Researcher: The target is the nitrite reductase small subunit NirD: MSTQFAEETLEETLSFAPVCRSEELEPGWGEALLLEGAQLALFRTDADTFYATSHHCPTSSAKVMARGILGDTVVEGQAVATVACPLHKEVYRLDTGACLNADSPALPVHKMMEVEGQLWMEQIK

The starting design is a 66-residue minibinder: SPPPPPLLPLEALEEFLKEVKEHPEEIGEAYAEFKGGYKSPEEALMDLIKETEERMERYRERLRRQ

Computed backbone of the complex, before any changes:
Amino acid sequence: MSTQFAEETLEETLSFAPVCRSEELEPGWGEALLLEGAQLALFRTDADTFYATSHHCPTSSAKVMARGILGDTVVEGQAVATVACPLHKEVYRLDTGACLNADSPALPVHKMMEVEGQLWMEQIK
Amino acid sequence: SPPPPPLLPLEALEEFLKEVKEHPEEIGEAYAEFKGGYKSPEEALMDLIKETEERMERYRERLRRQ
């Protein structure tokens, strides 16, 4: 499948938008971006898995989640990547956004795909 | 193909430092708890600020090379 055809399919059929190159994300670090009017946080884990969340902390609305502290935990025998809010210590699982240690609304998360070093994220709308 | 949307690296780090200045004790305590290895939340906060400022300088250098 040609690169042009794959890009057209992601954008038009599956509703994904291009984000950045995977090499632009440092493992263990979060980056903020503005995509379609929303501020998001992108994470690359040390296991080279990519996650996108809202940049706003669900509890405080502070724009801090790109500075969240990456970690992991075990849920039902499976390693689950997490991010902790640096302001109030809420811990969210990165795959679902569910808060693991407080009564907090979920952190919005968005699907990501990597195709030949290009990261794509599902469109928010 | 169009270029990807720009990351907001400096703006996000600057906004985070504003939160640090407004909530230093809370942020220092969180960083000390989740990173570990600090004698106090104050030491953790100072290291966090240093890391943040170093990251900002790396982004500034990247922009100068363009």
């Amino acid at each position: 499948m040609s690169t042009q055809f794959a890009e057209e399919t992601l954008e038009e059929t599956l509703s994904f938008a291009p984000v950045c190159r995977s090499e632009e994300l440092e493992p263990g670090w979060g980056e903020a971006l503005l995509l379609e009017g929303a501020q998001l946080a992108l994470f690359r884990t040390d296991a080279d898995t990519f996650y996108a969340t809202s940049h706003h902390c669900p509890t405080s609305s502070a724009k801090v989640m790109a500075r969240g502290i990456l970690g992991d935990t075990v849920v039902e025998g499976q390693a689950v990547a997490t991010v902790a809010c640096p302001l109030h210590k809420e811990v969210y699982r990165l795959d679902t956004g569910a808060c693991l240690n407080a009564d907090s609304p979920a952190l919005p998360v968005h699907k990501m795909m990597e195709v030949e070093g290009q990261l794509w994220m599902e469109q928010i709308k | 193909s169009p270029p990807p949307p720009p990351l907001l690296p400096l703006e996000a780090l600057e906004e985070f430092l504003k939160e640090v200045k407004e909530h230093p004790e809370e942020i220092g305590e969180a960083y000390a708890e989740f990173k570990g290895g600090y004698k106090s939340p104050e030491e953790a906060l100072m290291d966090l600020i240093k890391e943040t400022e170093e990251r900002m300088e790396r982004y500034r250098e990247r922009l100068r090379r363009q």

Where do they meet?

Modeller: The binder's opening loop lies against target strand residues V19 and L33 to L35. Helix 1 meets target K63, V64 and R67, helix 2 covers target I69, A84, K89 and V91, and helix 3 faces target E26, W29 and E31. All structures and outcomes here are computed, with no experimental confirmation.

Researcher: Describe the change in predicted affinity from swapping the binder's R to E at position 55 and R to L at position 58.

Modeller: Predicted affinity falls, so the starting design stays. Both helix 3 arginines form salt bridges with target E26, and R55 also pairs with target E31. The variant cannot be placed reliably, plausibly because it removes positive charges and brings an acid to an acidic patch.

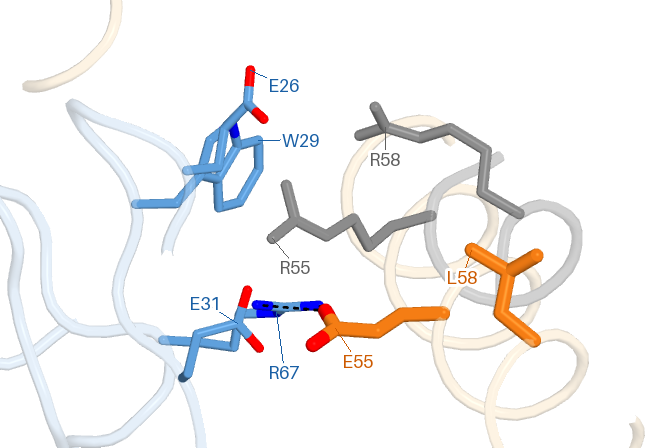
R to E at position 55 and R to L at position 58, with old side chains gray, new ones orange, and target E26, W29, E31 and R67 blue. The close-ups each come from a single predicted structure, whose polar contacts are dashed; some don't hold up in repeat predictions, and the text doesn't count them.

Researcher: In which direction does P to H at position 6 push binding?

Modeller: Upward, in the prediction, and the swap is kept. In the opening loop, proline only grazes target L33 and L34. Histidine rests against target V19 and L33 and hydrogen bonds to the V19 backbone. Its own backbone also bonds with that of target L34, perhaps helped by the amide hydrogen that proline lacks.

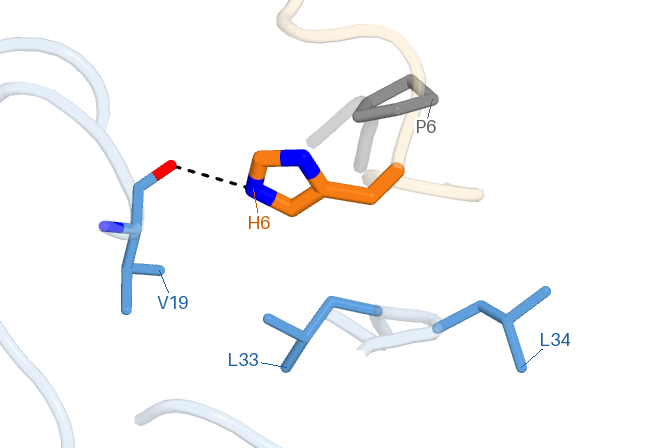
P to H at position 6, beside target V19, L33 and L34.

Researcher: How does E to D at position 19 with F to D at position 34 stack up against the best design so far?

Modeller: Far behind on predicted binding, with no dependable placement. Binder E19 touches target V64, while F34 nestles among target I69, A84, K89 and V91. Aspartate probably suits that largely nonpolar patch poorly, though either swap could contribute.

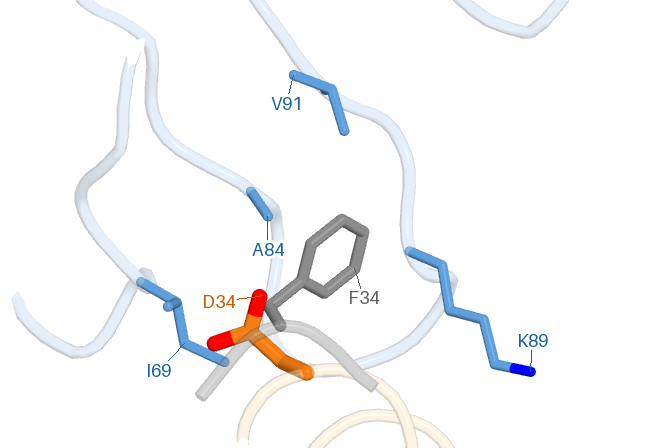
F to D at position 34, beside target I69, A84, K89 and V91.

Researcher: What happens to affinity with H to V at position 6 and A to E at position 30?

Modeller: Predicted affinity falls sharply, and the binder's placement is uncertain. Valine lacks histidine's polar ring, and glutamate may crowd the spot where the binder's small A30 meets target P86 and K89.

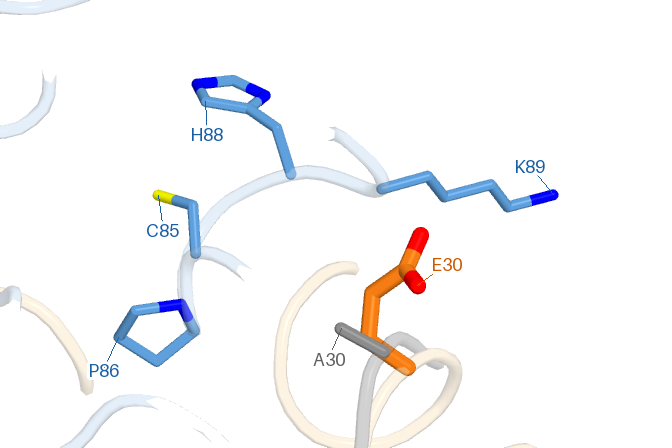
A to E at position 30, beside target C85, P86, H88 and K89.

Researcher: Which way do P to R at position 4 and E to I at position 26 push binding?

Modeller: Downward, as modelled. Arginine gives up proline's contact with target E24. In helix 2, isoleucine settles against target L87, which the binder's E26 only brushes, but that apparently does not compensate.

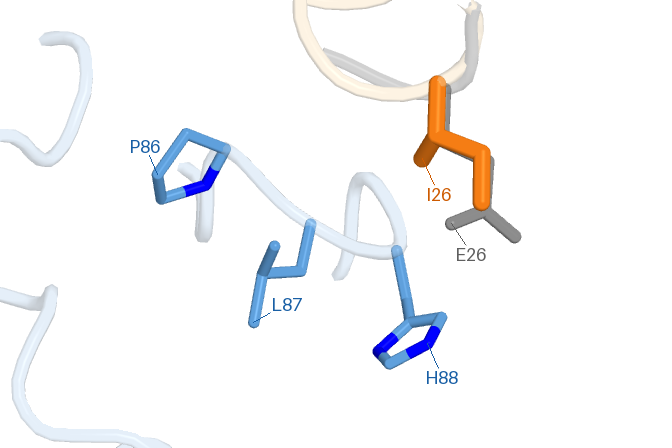
E to I at position 26, beside target P86, L87 and H88.

Researcher: How does the variant with L to Y at position 8 and K to E at position 35 compare?

Modeller: It comes out ahead on predicted binding, and both swaps carry forward. Tyrosine keeps the backbone hydrogen bond to target A32 and extends the packing from L34 to A32 and L33. Position 35 touches target I69 either way. The ring's broader surface may explain the gain, but this variant cannot separate the swaps.

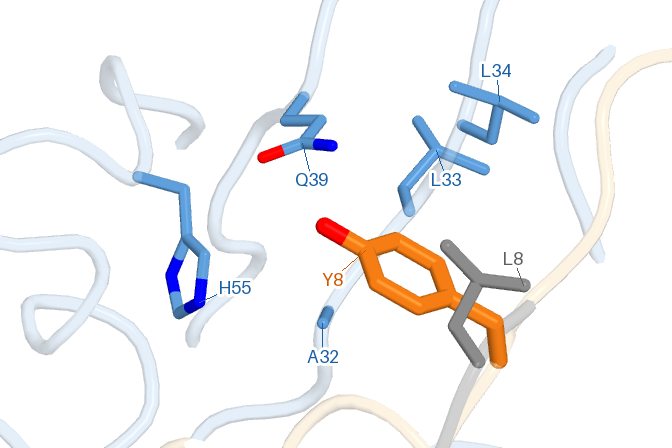
L to Y at position 8, beside target A32, L33, L34 and Q39.

Researcher: Describe the effect of P to I at position 5 and F to W at position 34.

Modeller: Predicted affinity drops steeply, and no trustworthy pose emerges. Binder P5 lies against target V19 and L35, and its rigidity may steady the loop. Tryptophan, though aromatic, may be too bulky for phenylalanine's place by target I69 and V91.

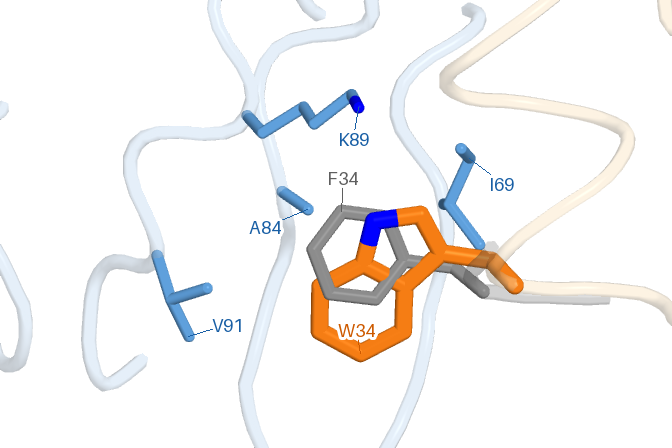
F to W at position 34, beside target I69, A84, K89 and V91.

Researcher: Where do P to I at position 3 and K to E at position 21 send binding?

Modeller: Upward, by prediction, making this the best design so far. Neither position holds a lasting target contact before or after. Elsewhere, contacts shift: binder P4 gains target C20 and E24, for example, while binder F16 loses target P86. These changes do not clearly explain the improvement.

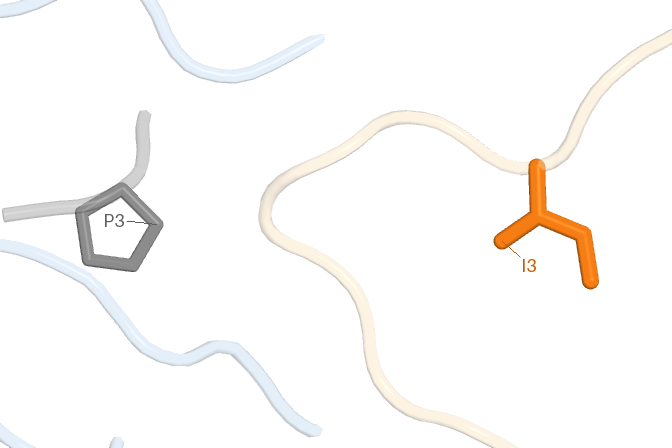
P to I at position 3, with the old binder laid onto the new pose and no target residue close enough to draw.

Researcher: How does H to R at position 6 stack up?

Modeller: Behind, on computed binding. Arginine keeps the backbone bond with target L34 and leans on that residue, but loses histidine's packing against V19, L33 and L35. A long, charged side chain seems to fit this nonpolar surface less well.

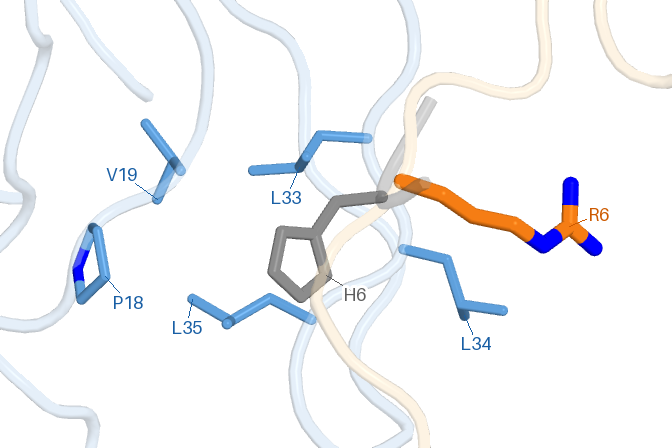
H to R at position 6, beside target V19, L33, L34 and L35.

Researcher: How does affinity change with R to V at position 55 and Y to L at position 59?

Modeller: Predicted affinity falls a long way. Valine still touches target W29, but the salt bridge to target E26 goes, as does tyrosine's hydrogen bond to target E31. These acids probably need polar partners, though the opening loop also loses contacts.

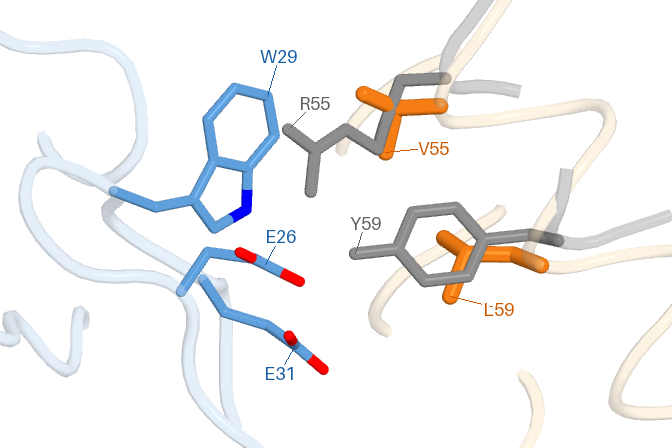
R to V at position 55 and Y to L at position 59, beside target E26, W29 and E31.

Researcher: In which direction do H to Q at position 6 and R to V at position 55 move binding?

Modeller: Steeply downward, in the prediction. Glutamine retains only the backbone bond with target L34, and valine again keeps target W29 without pairing with E26. A new salt bridge from binder E51 to target R67 appears insufficient to offset this.

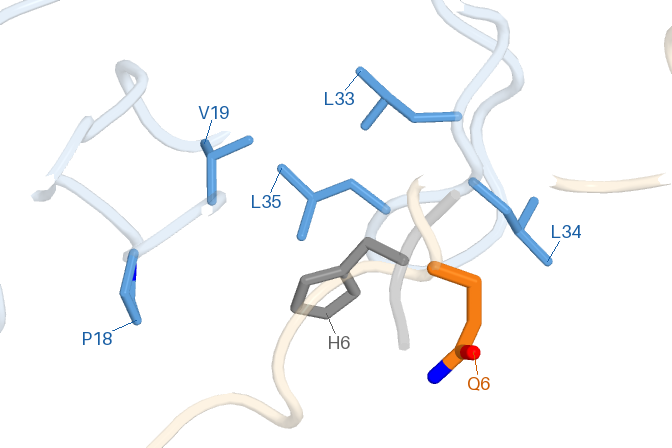
H to Q at position 6, beside target V19, L33, L34 and L35.

Researcher: How does Y to L at position 8 fare against the best design so far?

Modeller: It trails on predicted binding. Leucine keeps the backbone bond to target A32 and contact with L33 and L34, but loses the A32 packing and a hydrogen bond that tyrosine now makes to target Q39. This lone reversal supports a contribution from tyrosine itself.

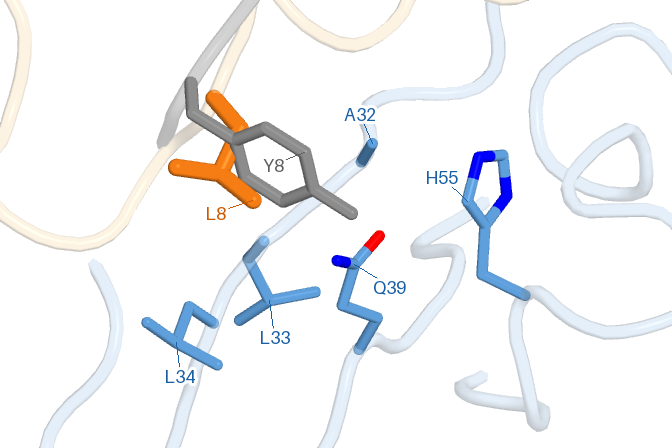
Y to L at position 8, beside target A32, L33, L34 and Q39.

Researcher: Describe what follows from Y to V at position 8 and F to I at position 16.

Modeller: Predicted affinity falls heavily. Valine merely skims target L34, losing the bonds to A32 and Q39. In helix 1, isoleucine keeps target R67 but trades V64 for H55. Contacts shift elsewhere too, suggesting that the binder sits differently without these rings.

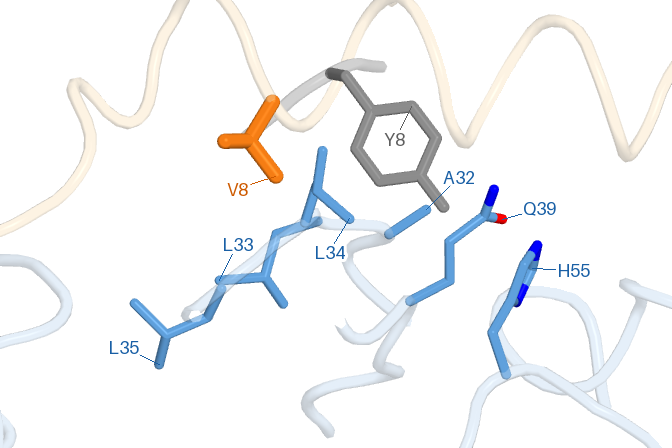
Y to V at position 8, beside target A32, L33, L34 and Q39.

Researcher: Which way does binding go with H to P at position 6 and F to K at position 34?

Modeller: Far downward, as computed, with no reliable pose. Proline brings back a residue that hardly engages the target strand in the starting design. Lysine replaces a well-packed ring with a charge that target K89 may repel.

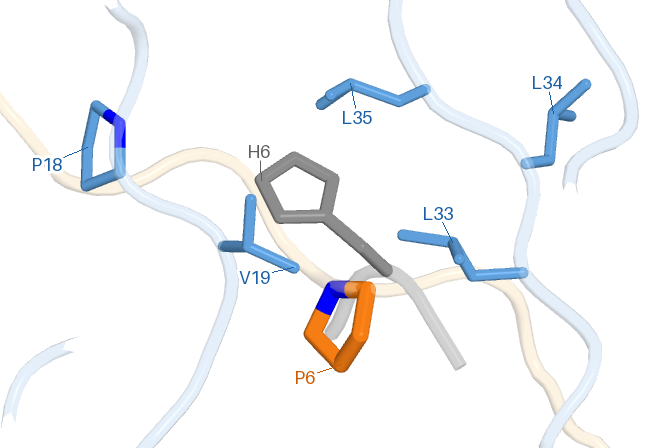
H to P at position 6, beside target V19, L33, L34 and L35.

Researcher: Where does the variant with H to W at position 23 and R to D at position 55 stand?

Modeller: Far behind on predicted binding, its placement unresolved. Binder H23 touches target L87, where tryptophan may be too large, and aspartate would face target E26 with a like charge. Either could be responsible.

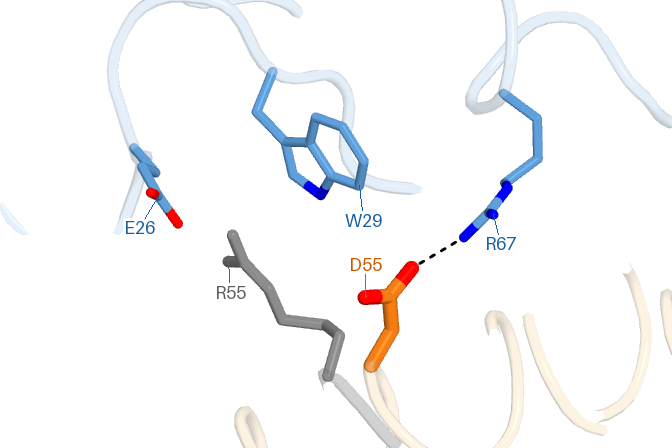
R to D at position 55, beside target E26, W29 and R67.

Researcher: Describe the change from F to N at position 34 alone.

Modeller: Predicted affinity drops sharply. Asparagine reaches target I69 but loses A84, K89 and V91, and nearby binder A30 and Y31 lose contacts too. This isolates position 34 and suggests that its ring anchors helix 2.

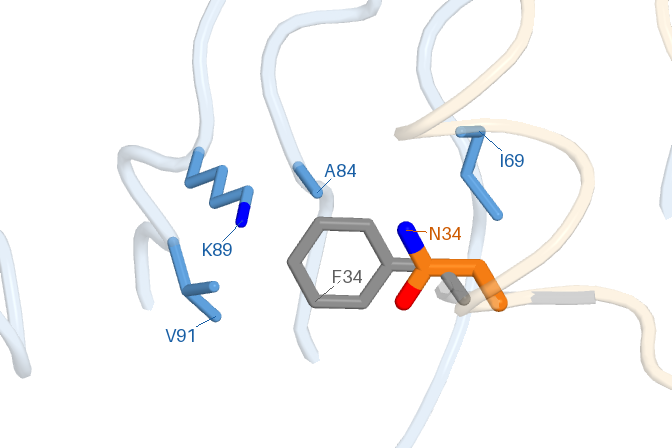
F to N at position 34, beside target I69, A84, K89 and V91.

Researcher: In which direction does H to N at position 6 push binding?

Modeller: Nowhere much; predicted binding stays about level, and histidine is retained. Asparagine loses target L35 but keeps L33 and the L34 backbone bond, and hydrogen bonds to the V19 backbone. A compact polar side chain engaging V19 and L33 may suffice, as the longer arginine and glutamine miss both.

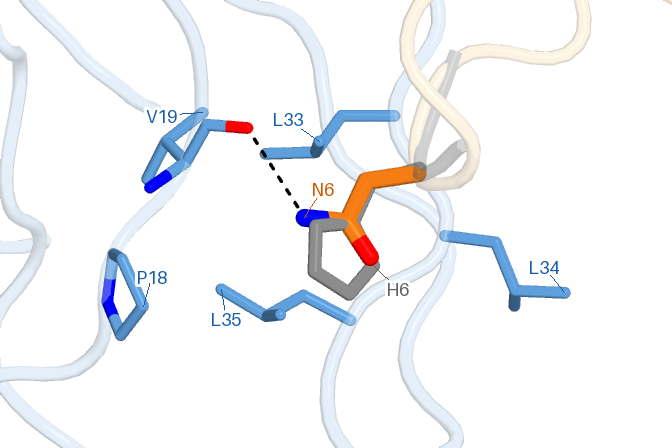
H to N at position 6, beside target V19, L33, L34 and L35.

Researcher: How does H to L at position 6 with R to Y at position 55 compare?

Modeller: Far behind on modelled binding. Leucine holds none of histidine's contacts. Tyrosine keeps target W29 and hydrogen bonds to E31, but forfeits the salt bridge with target E26. Both losses may matter.

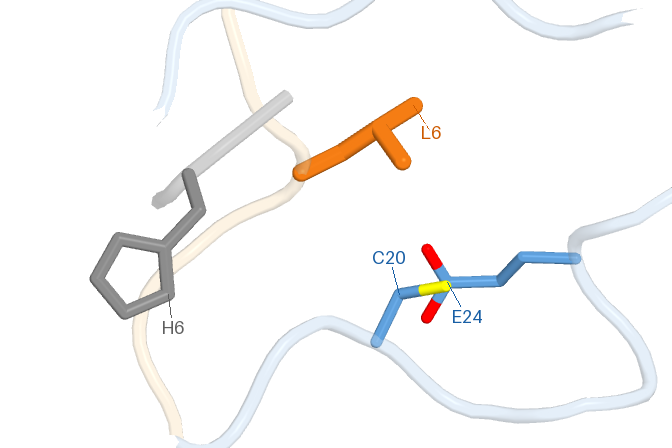
H to L at position 6, with the old binder laid onto the new pose and target C20 and E24 drawn.

Researcher: What happens with F to E at position 16 and A to E at position 30?

Modeller: Predicted affinity falls greatly, leaving no credible pose. Binder F16 rests on target V64 and R67, and binder A30 on target P86 and K89. Despite those basic neighbours, glutamates apparently cannot replace the nonpolar packing.

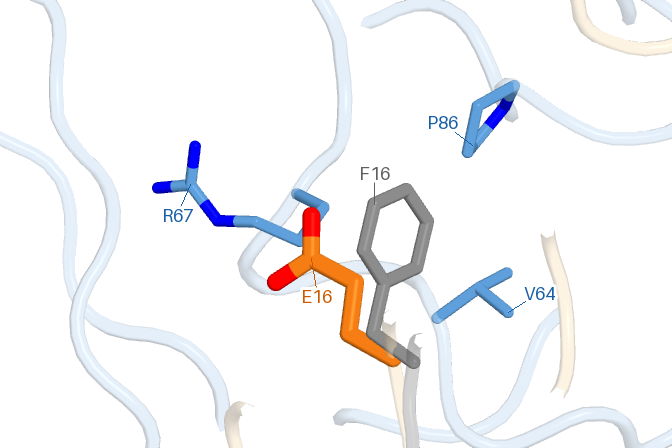
F to E at position 16, with the variant laid onto the earlier design's pose beside target V64, R67 and P86.

Researcher: Which design is best overall?

Modeller: The one carrying I3, H6, Y8, E21 and E35, which has a confidently modelled interface and far better predicted binding than the start: SPIPPHLYPLEALEEFLKEVEEHPEEIGEAYAEFEGGYKSPEEALMDLIKETEERMERYRERLRRQ

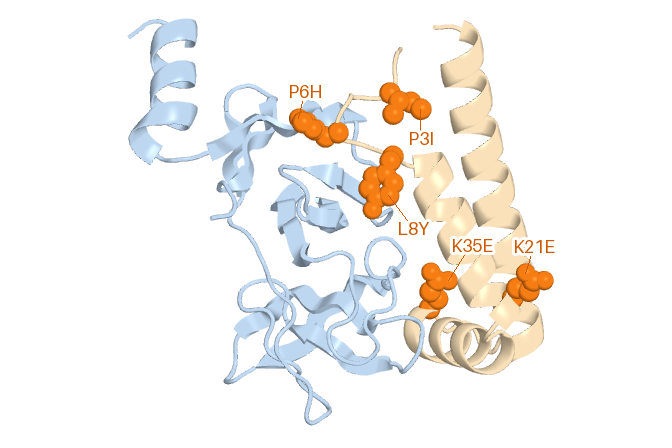
The final complex, with the target pale blue, the binder pale orange and side chains that differ from the start as orange spheres.

Researcher: What does this target want from a binder?

Modeller: The predictions favor an opening loop whose backbone bonds to target A32 and L34, with compact, polar histidine or asparagine at position 6 and tyrosine at position 8 reaching target Q39. They also favor phenylalanine at position 34, against target I69, A84, K89 and V91. Single swaps support these choices.

Less certainly, since the evidence comes from paired swaps, they favor an aromatic ring at position 16, a small side chain at 30, arginine at 55 facing target E26, and tyrosine at 59 bonding to target E31.

They argue against proline or long side chains at position 6, small polar or charged residues at 34, and probably extra bulk there. Acids at positions 16, 30 and 55 also look best avoided, as does stripping helix 3 of its partners for the target's acidic patch.